# Shaping a nanobody against an SseB C-terminal domain

The surface this nanobody covers has two parts: a set of strands with exposed backbone and several charged side chains, and a neighbouring helix that offers a hydrophobic patch. It belongs to the SseB protein C-terminal domain-containing protein of *Arenimonas oryziterrae*. All structures and binding effects here are computed rather than measured, and they may be mistaken.

Target sequence: MSAEWEQLDRTAKSAMTAVLKKYRDVQCAYLLKRFDEGGVSHFTLSIVFDGEANSEAINAAISAFAGVAPPEKELEVLLLTPDLQRKVIAQAKAEPFYVRD

Starting nanobody, 118 residues: QVQLVESGGGLVRPGGSLRLSCAASGSTDNIYRMGWYRQAPGKQRELVARILFVGITEYADSVKGRFTISRDNAKNAVYLQMNSLKPEDTAVYYCNALQIRGDLYDYWGQGTQVTVSS

Predicted complex (target, then binder):
Amino acid sequence: MSAEWEQLDRTAKSAMTAVLKKYRDVQCAYLLKRFDEGGVSHFTLSIVFDGEANSEAINAAISAFAGVAPPEKELEVLLLTPDLQRKVIAQAKAEPFYVRD
Amino acid sequence: QVQLVESGGGLVRPGGSLRLSCAASGSTDNIYRMGWYRQAPGKQRELVARILFVGITEYADSVKGRFTISRDNAKNAVYLQMNSLKPEDTAVYYCNALQIRGDLYDYWGQGTQVTVSS
Repeated sequence: MSAEWEQLDRTAKSAMTAVLKKYRDVQCAYLLKRFDEGGVSHFTLSIVFDGEANSEAINAAISAFAGVAPPEKELEVLLLTPDLQRKVIAQAKAEPFYVRD
Repeated sequence: QVQLVESGGGLVRPGGSLRLSCAASGSTDNIYRMGWYRQAPGKQRELVARILFVGITEYADSVKGRFTISRDNAKNAVYLQMNSLKPEDTAVYYCNALQIRGDLYDYWGQGTQVTVSS
């Protein structure tokens, strides 16, 4: 992973954590790099909620990412149910960048 | 690494049918999503249909009711049944797989040509 993507990864996670902690229904969040044959193509955000997805929390995280990312760096959102998160993300060894207390 | 091999493309008249197949091989653990995208000359690649490991599907509006995606998890294969084909369906169709391995990994096949001639 290039230094540019690594710096953006750290900066984006910090910015999104600051906004996500304001939303009590957010359980955890993942920021995953999307790789294709040309290397990293964009980031994918996935947020796990207690219940129904909260569009305000999602939009706040998107805005936080946009505030620190160059305009060419795209963010994709992938919604996971708690059951799917357990079976796919945890078994695939994905780690959250934010977990609610 | 995952390798994707498509088959089933060809030339067909409007109103006809084709069935595309794609098989994944290699390190195929945790393939979360498979799907079909298409690209006509001079256009951007667009989603046609995709299916999650758990069977949830999504279709482009332009193909709903005509195309059906299905998946065989034991074979790591995905299929696209294309009925009532129209000239605007003419494109190279690409198989895609999304693997979760700490991060997300996209794999693409070489593509198969579908031509619907009036």

Numbering is sequential along each chain and follows no antibody scheme. Each design makes substitutions in the incumbent, the best nanobody so far, and is compared with it.

## Tyr32→Val

With Tyr32→Val in CDR1, predicted affinity rises. Tyrosine lies against the target's Leu78, Leu80 and Leu84, while valine keeps only Leu84. The smaller side chain may let the nanobody settle better: the pose shifts, binder Arg50 gains a salt bridge to target Glu76, and binder Asn30 hydrogen-bonds to target Lys87, although some CDR3 contacts go. Val32 is kept.

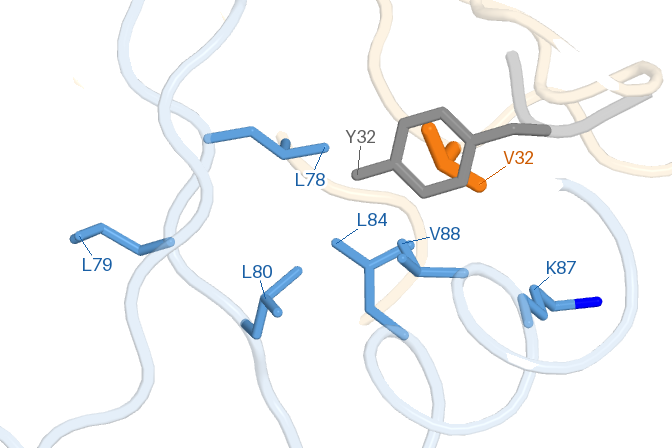
Tyr32→Val near target Leu78, Leu80 and Leu84, with the old side chain gray, the new one orange and target residues blue. The close-ups each come from a single predicted structure, whose polar contacts are dashed; the description keeps to bonds found in a majority of the models.

## Gly102→Val and Asp103→Leu

Gly102→Val with Asp103→Leu, both in CDR3, is a large predicted loss for binding. In the incumbent, the glycine makes a backbone hydrogen bond with target Gln91, and the aspartate rests on target Lys33 and Phe35. The variant cannot be placed reliably, and neither substitution can be blamed alone.

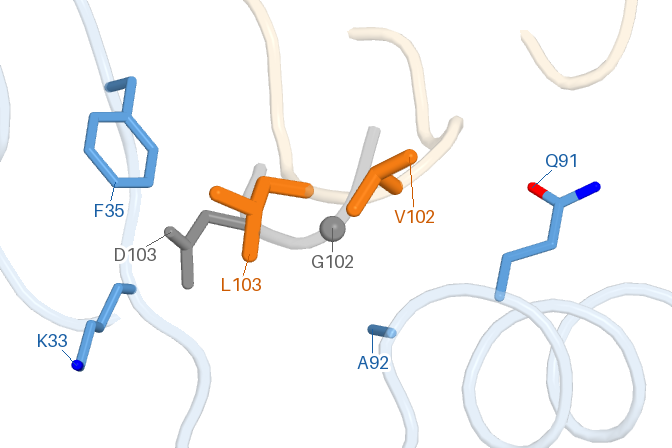
Gly102→Val and Asp103→Leu near target Lys33, Phe35, Gln91 and Ala92.

## Ile100→Leu

The Ile100→Leu variant is predicted to bind more tightly than the incumbent. Both side chains at this CDR3 position touch Lys87, Val88 and Gln91 on the target helix. Binder Arg33 gains a hydrogen bond to target Val77's backbone, while binder Gly102 loses its bond to target Gln91. That trade does not clearly explain the gain. Leu100 carries forward.

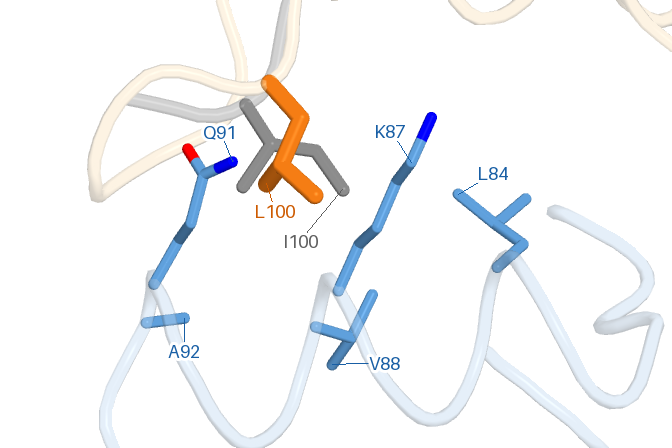
Ile100→Leu beside target Lys87, Val88 and Gln91.

## Gly102→Ala

With Gly102→Ala, modelled affinity stays about where it was. Glycine's backbone bonds to target Ala92 in this incumbent, whereas alanine only grazes target Gln91 and Ala92. A methyl group seems tolerable but adds nothing, so glycine stays.

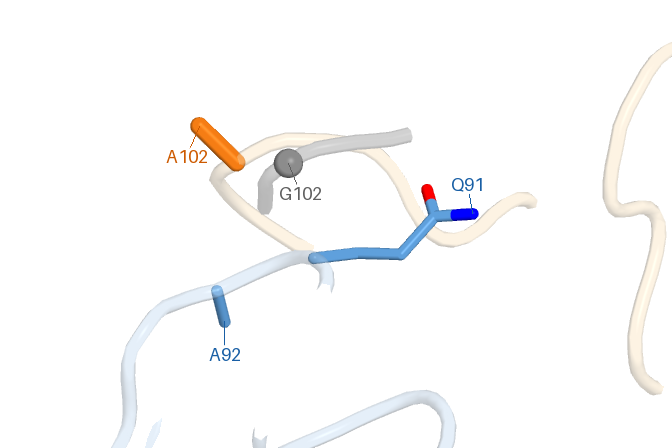
Gly102→Ala beside target Gln91 and Ala92.

## Arg101→Asn and Asp106→Asn

Arg101→Asn with Asp106→Asn, in CDR3, is a predicted gain for binding. Binder position 101 hardly reaches target Gln91 either way. Position 106 keeps its backbone bond to target Phe35 but trades a salt bridge with target Arg34 for a hydrogen bond to target Asp36, which also bonds to binder Trp108. A neutral amide plausibly suits this acidic neighbour better than a carboxylate does. Both substitutions are kept.

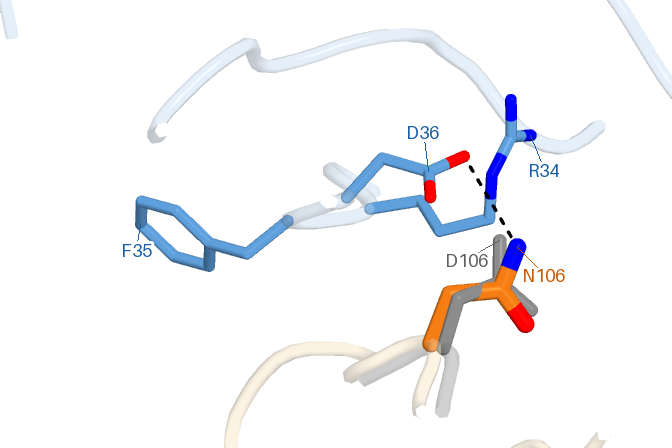
Asp106→Asn beside target Arg34, Phe35 and Asp36.

## Leu100→Phe and Leu104→Ile

The variant with Leu100→Phe and Leu104→Ile is expected to bind far less tightly than the incumbent. Binder Leu100 normally meets the helix, while Leu104 sits against target Leu32, Arg34 and Thr44 and pairs its backbone with target Lys33 and Phe35. No dependable complex emerges for the variant. Extra bulk at 100 or altered branching at 104 could be responsible.

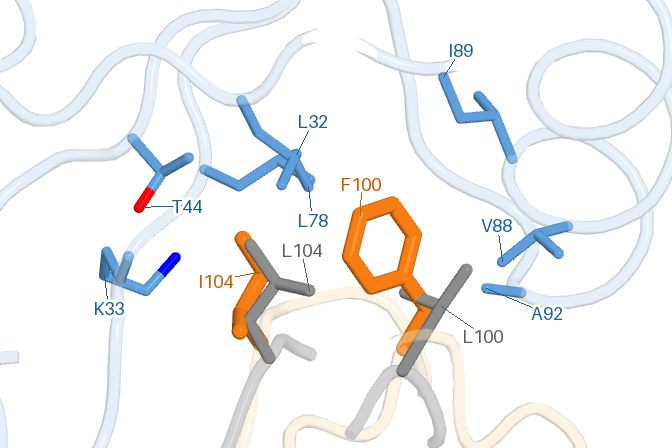
Leu100→Phe and Leu104→Ile among target Leu32, Thr44, Val88 and Ala92.

## Leu100→Ile

With Leu100→Ile, computed affinity is essentially unchanged. Isoleucine keeps the helix contacts and adds target Ala92. Leucine's earlier advantage does not reappear, suggesting that it depends on the surrounding sequence. The incumbent retains Leu100.

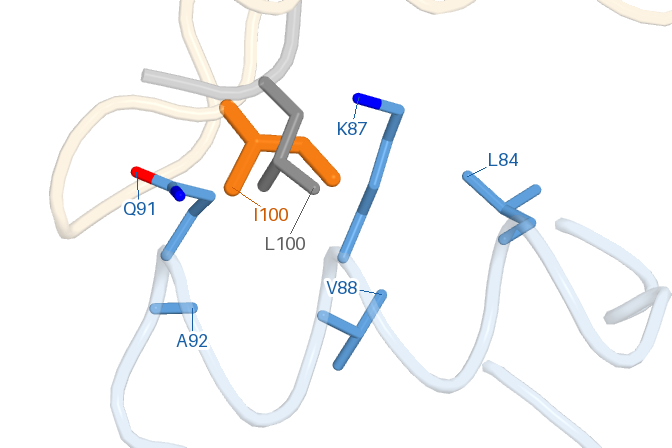
Leu100→Ile beside target Lys87, Val88, Gln91 and Ala92.

## Leu52→Ile and Leu104→Trp

Leu52→Ile with Leu104→Trp is a large loss for predicted binding. Binder position 52, in CDR2, remains peripheral. Tryptophan preserves leucine's contacts and reaches target Leu78, but binder Leu98 loses that same residue, and binder Arg50 loses its salt bridge to target Glu76. The large ring may crowd the interface, though its effect is not isolated.

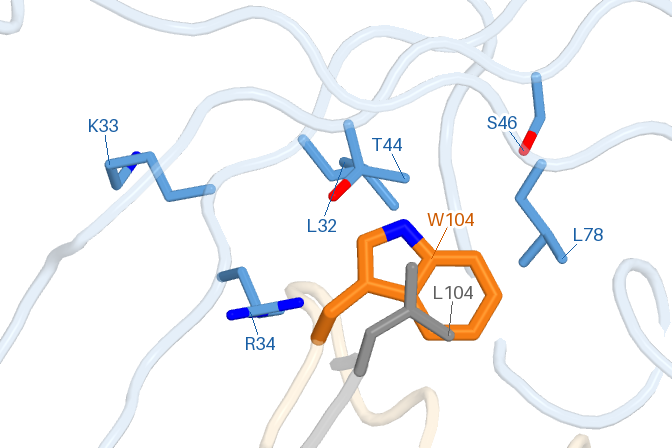
Leu104→Trp among target Leu32, Arg34, Thr44 and Leu78.

## Tyr105→Met

The Tyr105→Met variant is predicted to bind much more weakly than the incumbent. This CDR3 tyrosine lies against target Phe35, and with methionine the nanobody has no convincing placement. A flexible side chain may give less support to the stretch that pairs with the target strand.

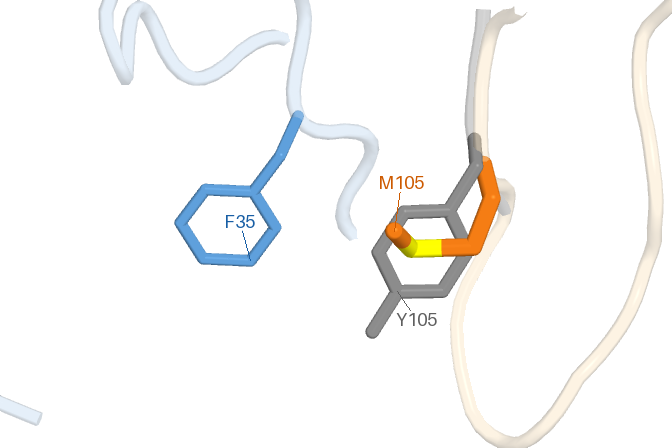
Tyr105→Met beside target Phe35.

## Leu104→Pro

With Leu104→Pro, predicted affinity falls sharply. Leucine's backbone hydrogen-bonds to target Lys33 and Phe35. Proline lacks an amide hydrogen and restricts the backbone, so it probably disrupts that pairing, which would explain why no reliable binding mode appears.

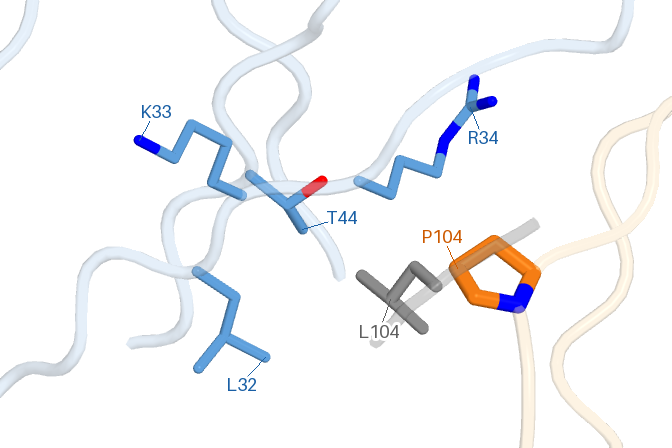
Leu104→Pro near target Leu32, Lys33, Arg34 and Thr44.

## Arg33→Ser and Asp103→Phe

Arg33→Ser with Asp103→Phe is a heavy loss for modelled binding. Binder Arg33, in CDR1, forms a salt bridge with target Glu76 that serine cannot replace, and binder Asp103 touches target Phe35. The variant's placement is uncertain, and lost charge or added bulk could each contribute.

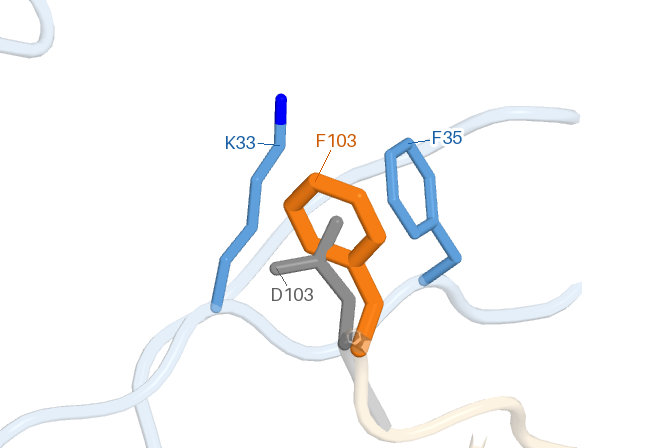
Asp103→Phe, laid onto the earlier design's pose, near target Lys33 and Phe35.

## Asn30→Phe and Tyr105→Gln

The variant with Asn30→Phe and Tyr105→Gln is computed to bind far less tightly than the incumbent. Phenylalanine covers target Val88, Gln91 and Ala92 but gives up the hydrogen bond to target Lys87. Glutamine still touches target Phe35, while binder Trp108 loses its bond to target Asp36. The new packing apparently fails to make up for the losses.

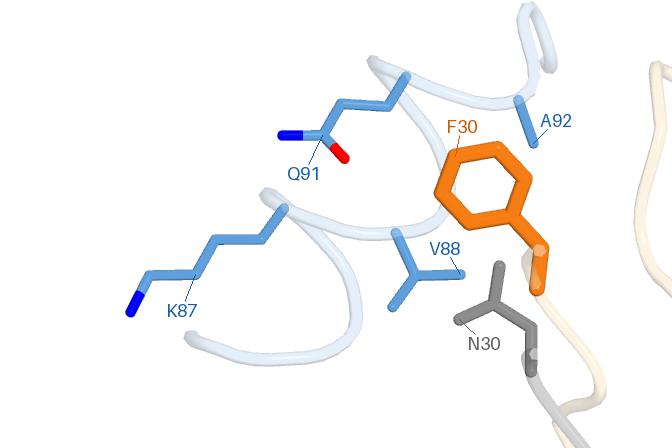
Asn30→Phe beside target Lys87, Val88, Gln91 and Ala92.

## Val32→Ile and Val54→Thr

With Val32→Ile and Val54→Thr, expected affinity rises. Isoleucine stays on target Leu84. In CDR2, Val54 only skims target Thr81, whereas threonine rests against target Asp83, a polar neighbour that may suit its hydroxyl. Binder Phe53 also settles onto target Asp83, Leu84 and Lys87. The credit cannot be divided, and both substitutions carry forward.

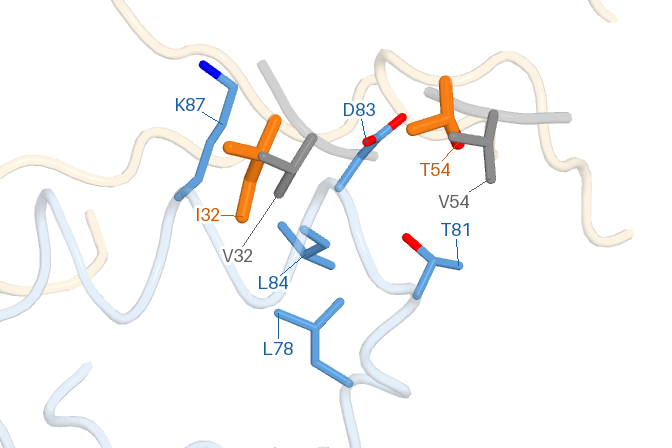
Val32→Ile and Val54→Thr near target Thr81, Asp83 and Leu84.

## Ile32→Tyr and Arg33→Tyr

Ile32→Tyr with Arg33→Tyr is a large predicted loss for binding. Neither tyrosine makes more than glancing contact. Target Glu76 loses its salt bridges to binder Arg33 and Arg50, and target Glu37 loses its bridge to binder Arg45. Two rings seem a poor replacement for a compact hydrophobic residue and a positive charge.

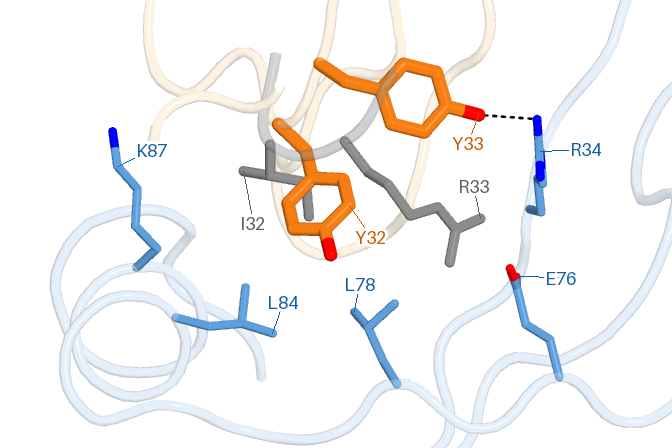
Ile32→Tyr and Arg33→Tyr near target Arg34, Glu76, Leu78 and Leu84.

## Phe53→Asn and Gly102→Ile

The variant with Phe53→Asn and Gly102→Ile is predicted to bind less tightly than the incumbent. Asparagine gives up nearly all of phenylalanine's packing on the helix. Isoleucine loses glycine's backbone bonds to target Gln91 and Lys93, and binder Asp103 loses its salt bridge to that lysine. Either change could account for the decline.

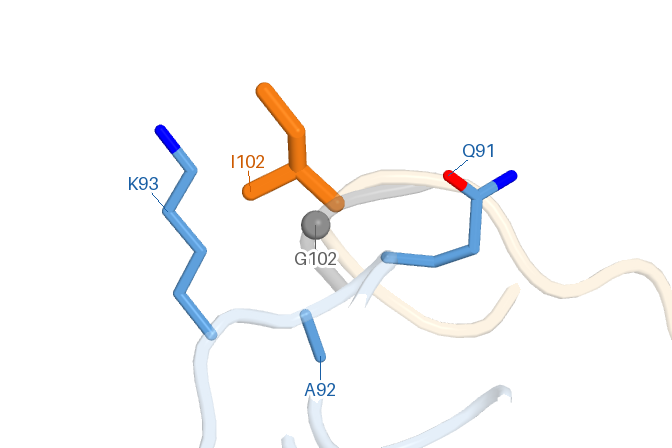
Gly102→Ile beside target Gln91, Ala92 and Lys93.

## Tyr105→Thr

With Tyr105→Thr, predicted affinity holds roughly steady. Threonine still meets target Phe35, so a ring appears unnecessary. Both threonine and tyrosine favor strand conformations, which might explain why they fare better than methionine. Tyr105 stays.

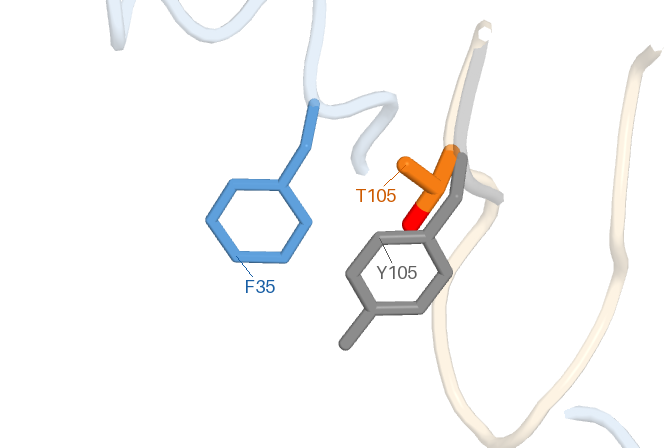
Tyr105→Thr beside target Phe35.

## Leu98→Glu and Gly102→Tyr

Leu98→Glu with Gly102→Tyr is a major loss for computed binding. The CDR3 leucine leans on target Arg34, but glutamate finds no stable partner despite its complementary charge. Tyrosine keeps the backbone bond to target Gln91 and loses the one to Lys93. Both lost packing and a disturbed loop may contribute.

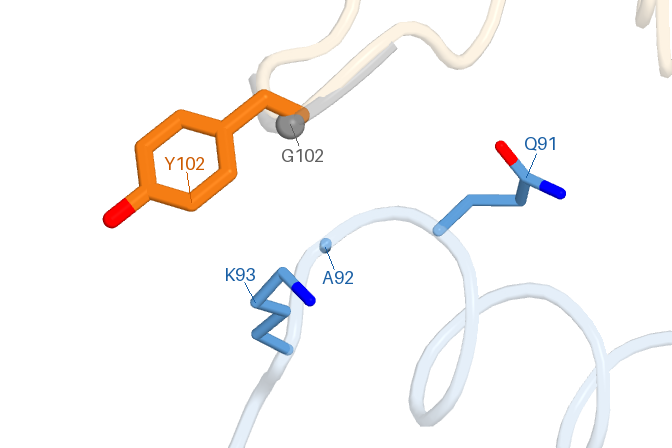
Gly102→Tyr beside target Gln91, Ala92 and Lys93.

## Asn106→Asp

The Asn106→Asp variant is expected to bind less tightly than the incumbent. Aspartate restores the salt bridge to target Arg34 but loses contact with target Asp36. Binder Arg45 also loses its bridge to target Glu37, and binder Arg33 now lies near the like-charged target Arg34. This single reversal shows that the predictions favor asparagine here on its own merits.

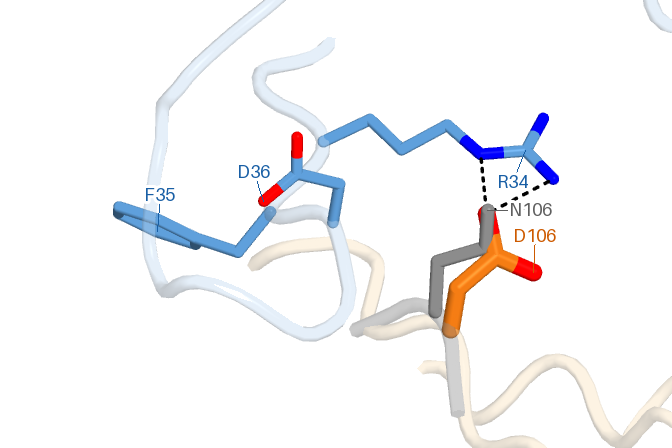
Asn106→Asp beside target Arg34, Phe35 and Asp36.

## The resulting nanobody

The best design is the one produced by Val32→Ile and Val54→Thr. Relative to the start, it carries Tyr32→Ile, Val54→Thr, Ile100→Leu, Arg101→Asn and Asp106→Asn. Its predicted binding is far better, and its interface is modelled with confidence.

Final sequence: QVQLVESGGGLVRPGGSLRLSCAASGSTDNIIRMGWYRQAPGKQRELVARILFTGITEYADSVKGRFTISRDNAKNAVYLQMNSLKPEDTAVYYCNALQLNGDLYNYWGQGTQVTVSS

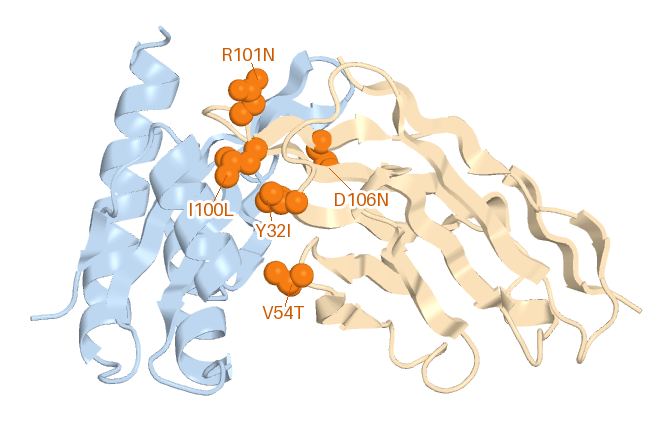
The whole final complex, with the target pale blue, the binder pale orange and side chains that differ from the start as orange spheres.

## What this target wants

Along the strands, the predictions favor a CDR3 that pairs its backbone with target Lys33 and Phe35. On the binder, that means leucine at 104, tyrosine or threonine at 105, and neutral asparagine at 106 beside target Asp36, with binder Leu98 against target Arg34.

On the helix, they favor aliphatic side chains at binder positions 32 (valine or isoleucine) and 100 (leucine or isoleucine), accompanied by Asn30, Phe53 and Thr54. Binder position 102 fares best small, as glycine or alanine. Salt bridges complete the modelled interface: binder Arg33 and Arg50 with target Glu76, binder Arg45 with target Glu37, and binder Asp103 with target Lys93.

The clearest things to avoid in the binder are proline at 104, methionine at 105 and aspartate at 106. Designs with aromatic rings at 100 or 104, bulky residues at 102, or replacements for Arg33 or Asp103 also fare poorly in the predictions, although that evidence comes only from paired substitutions.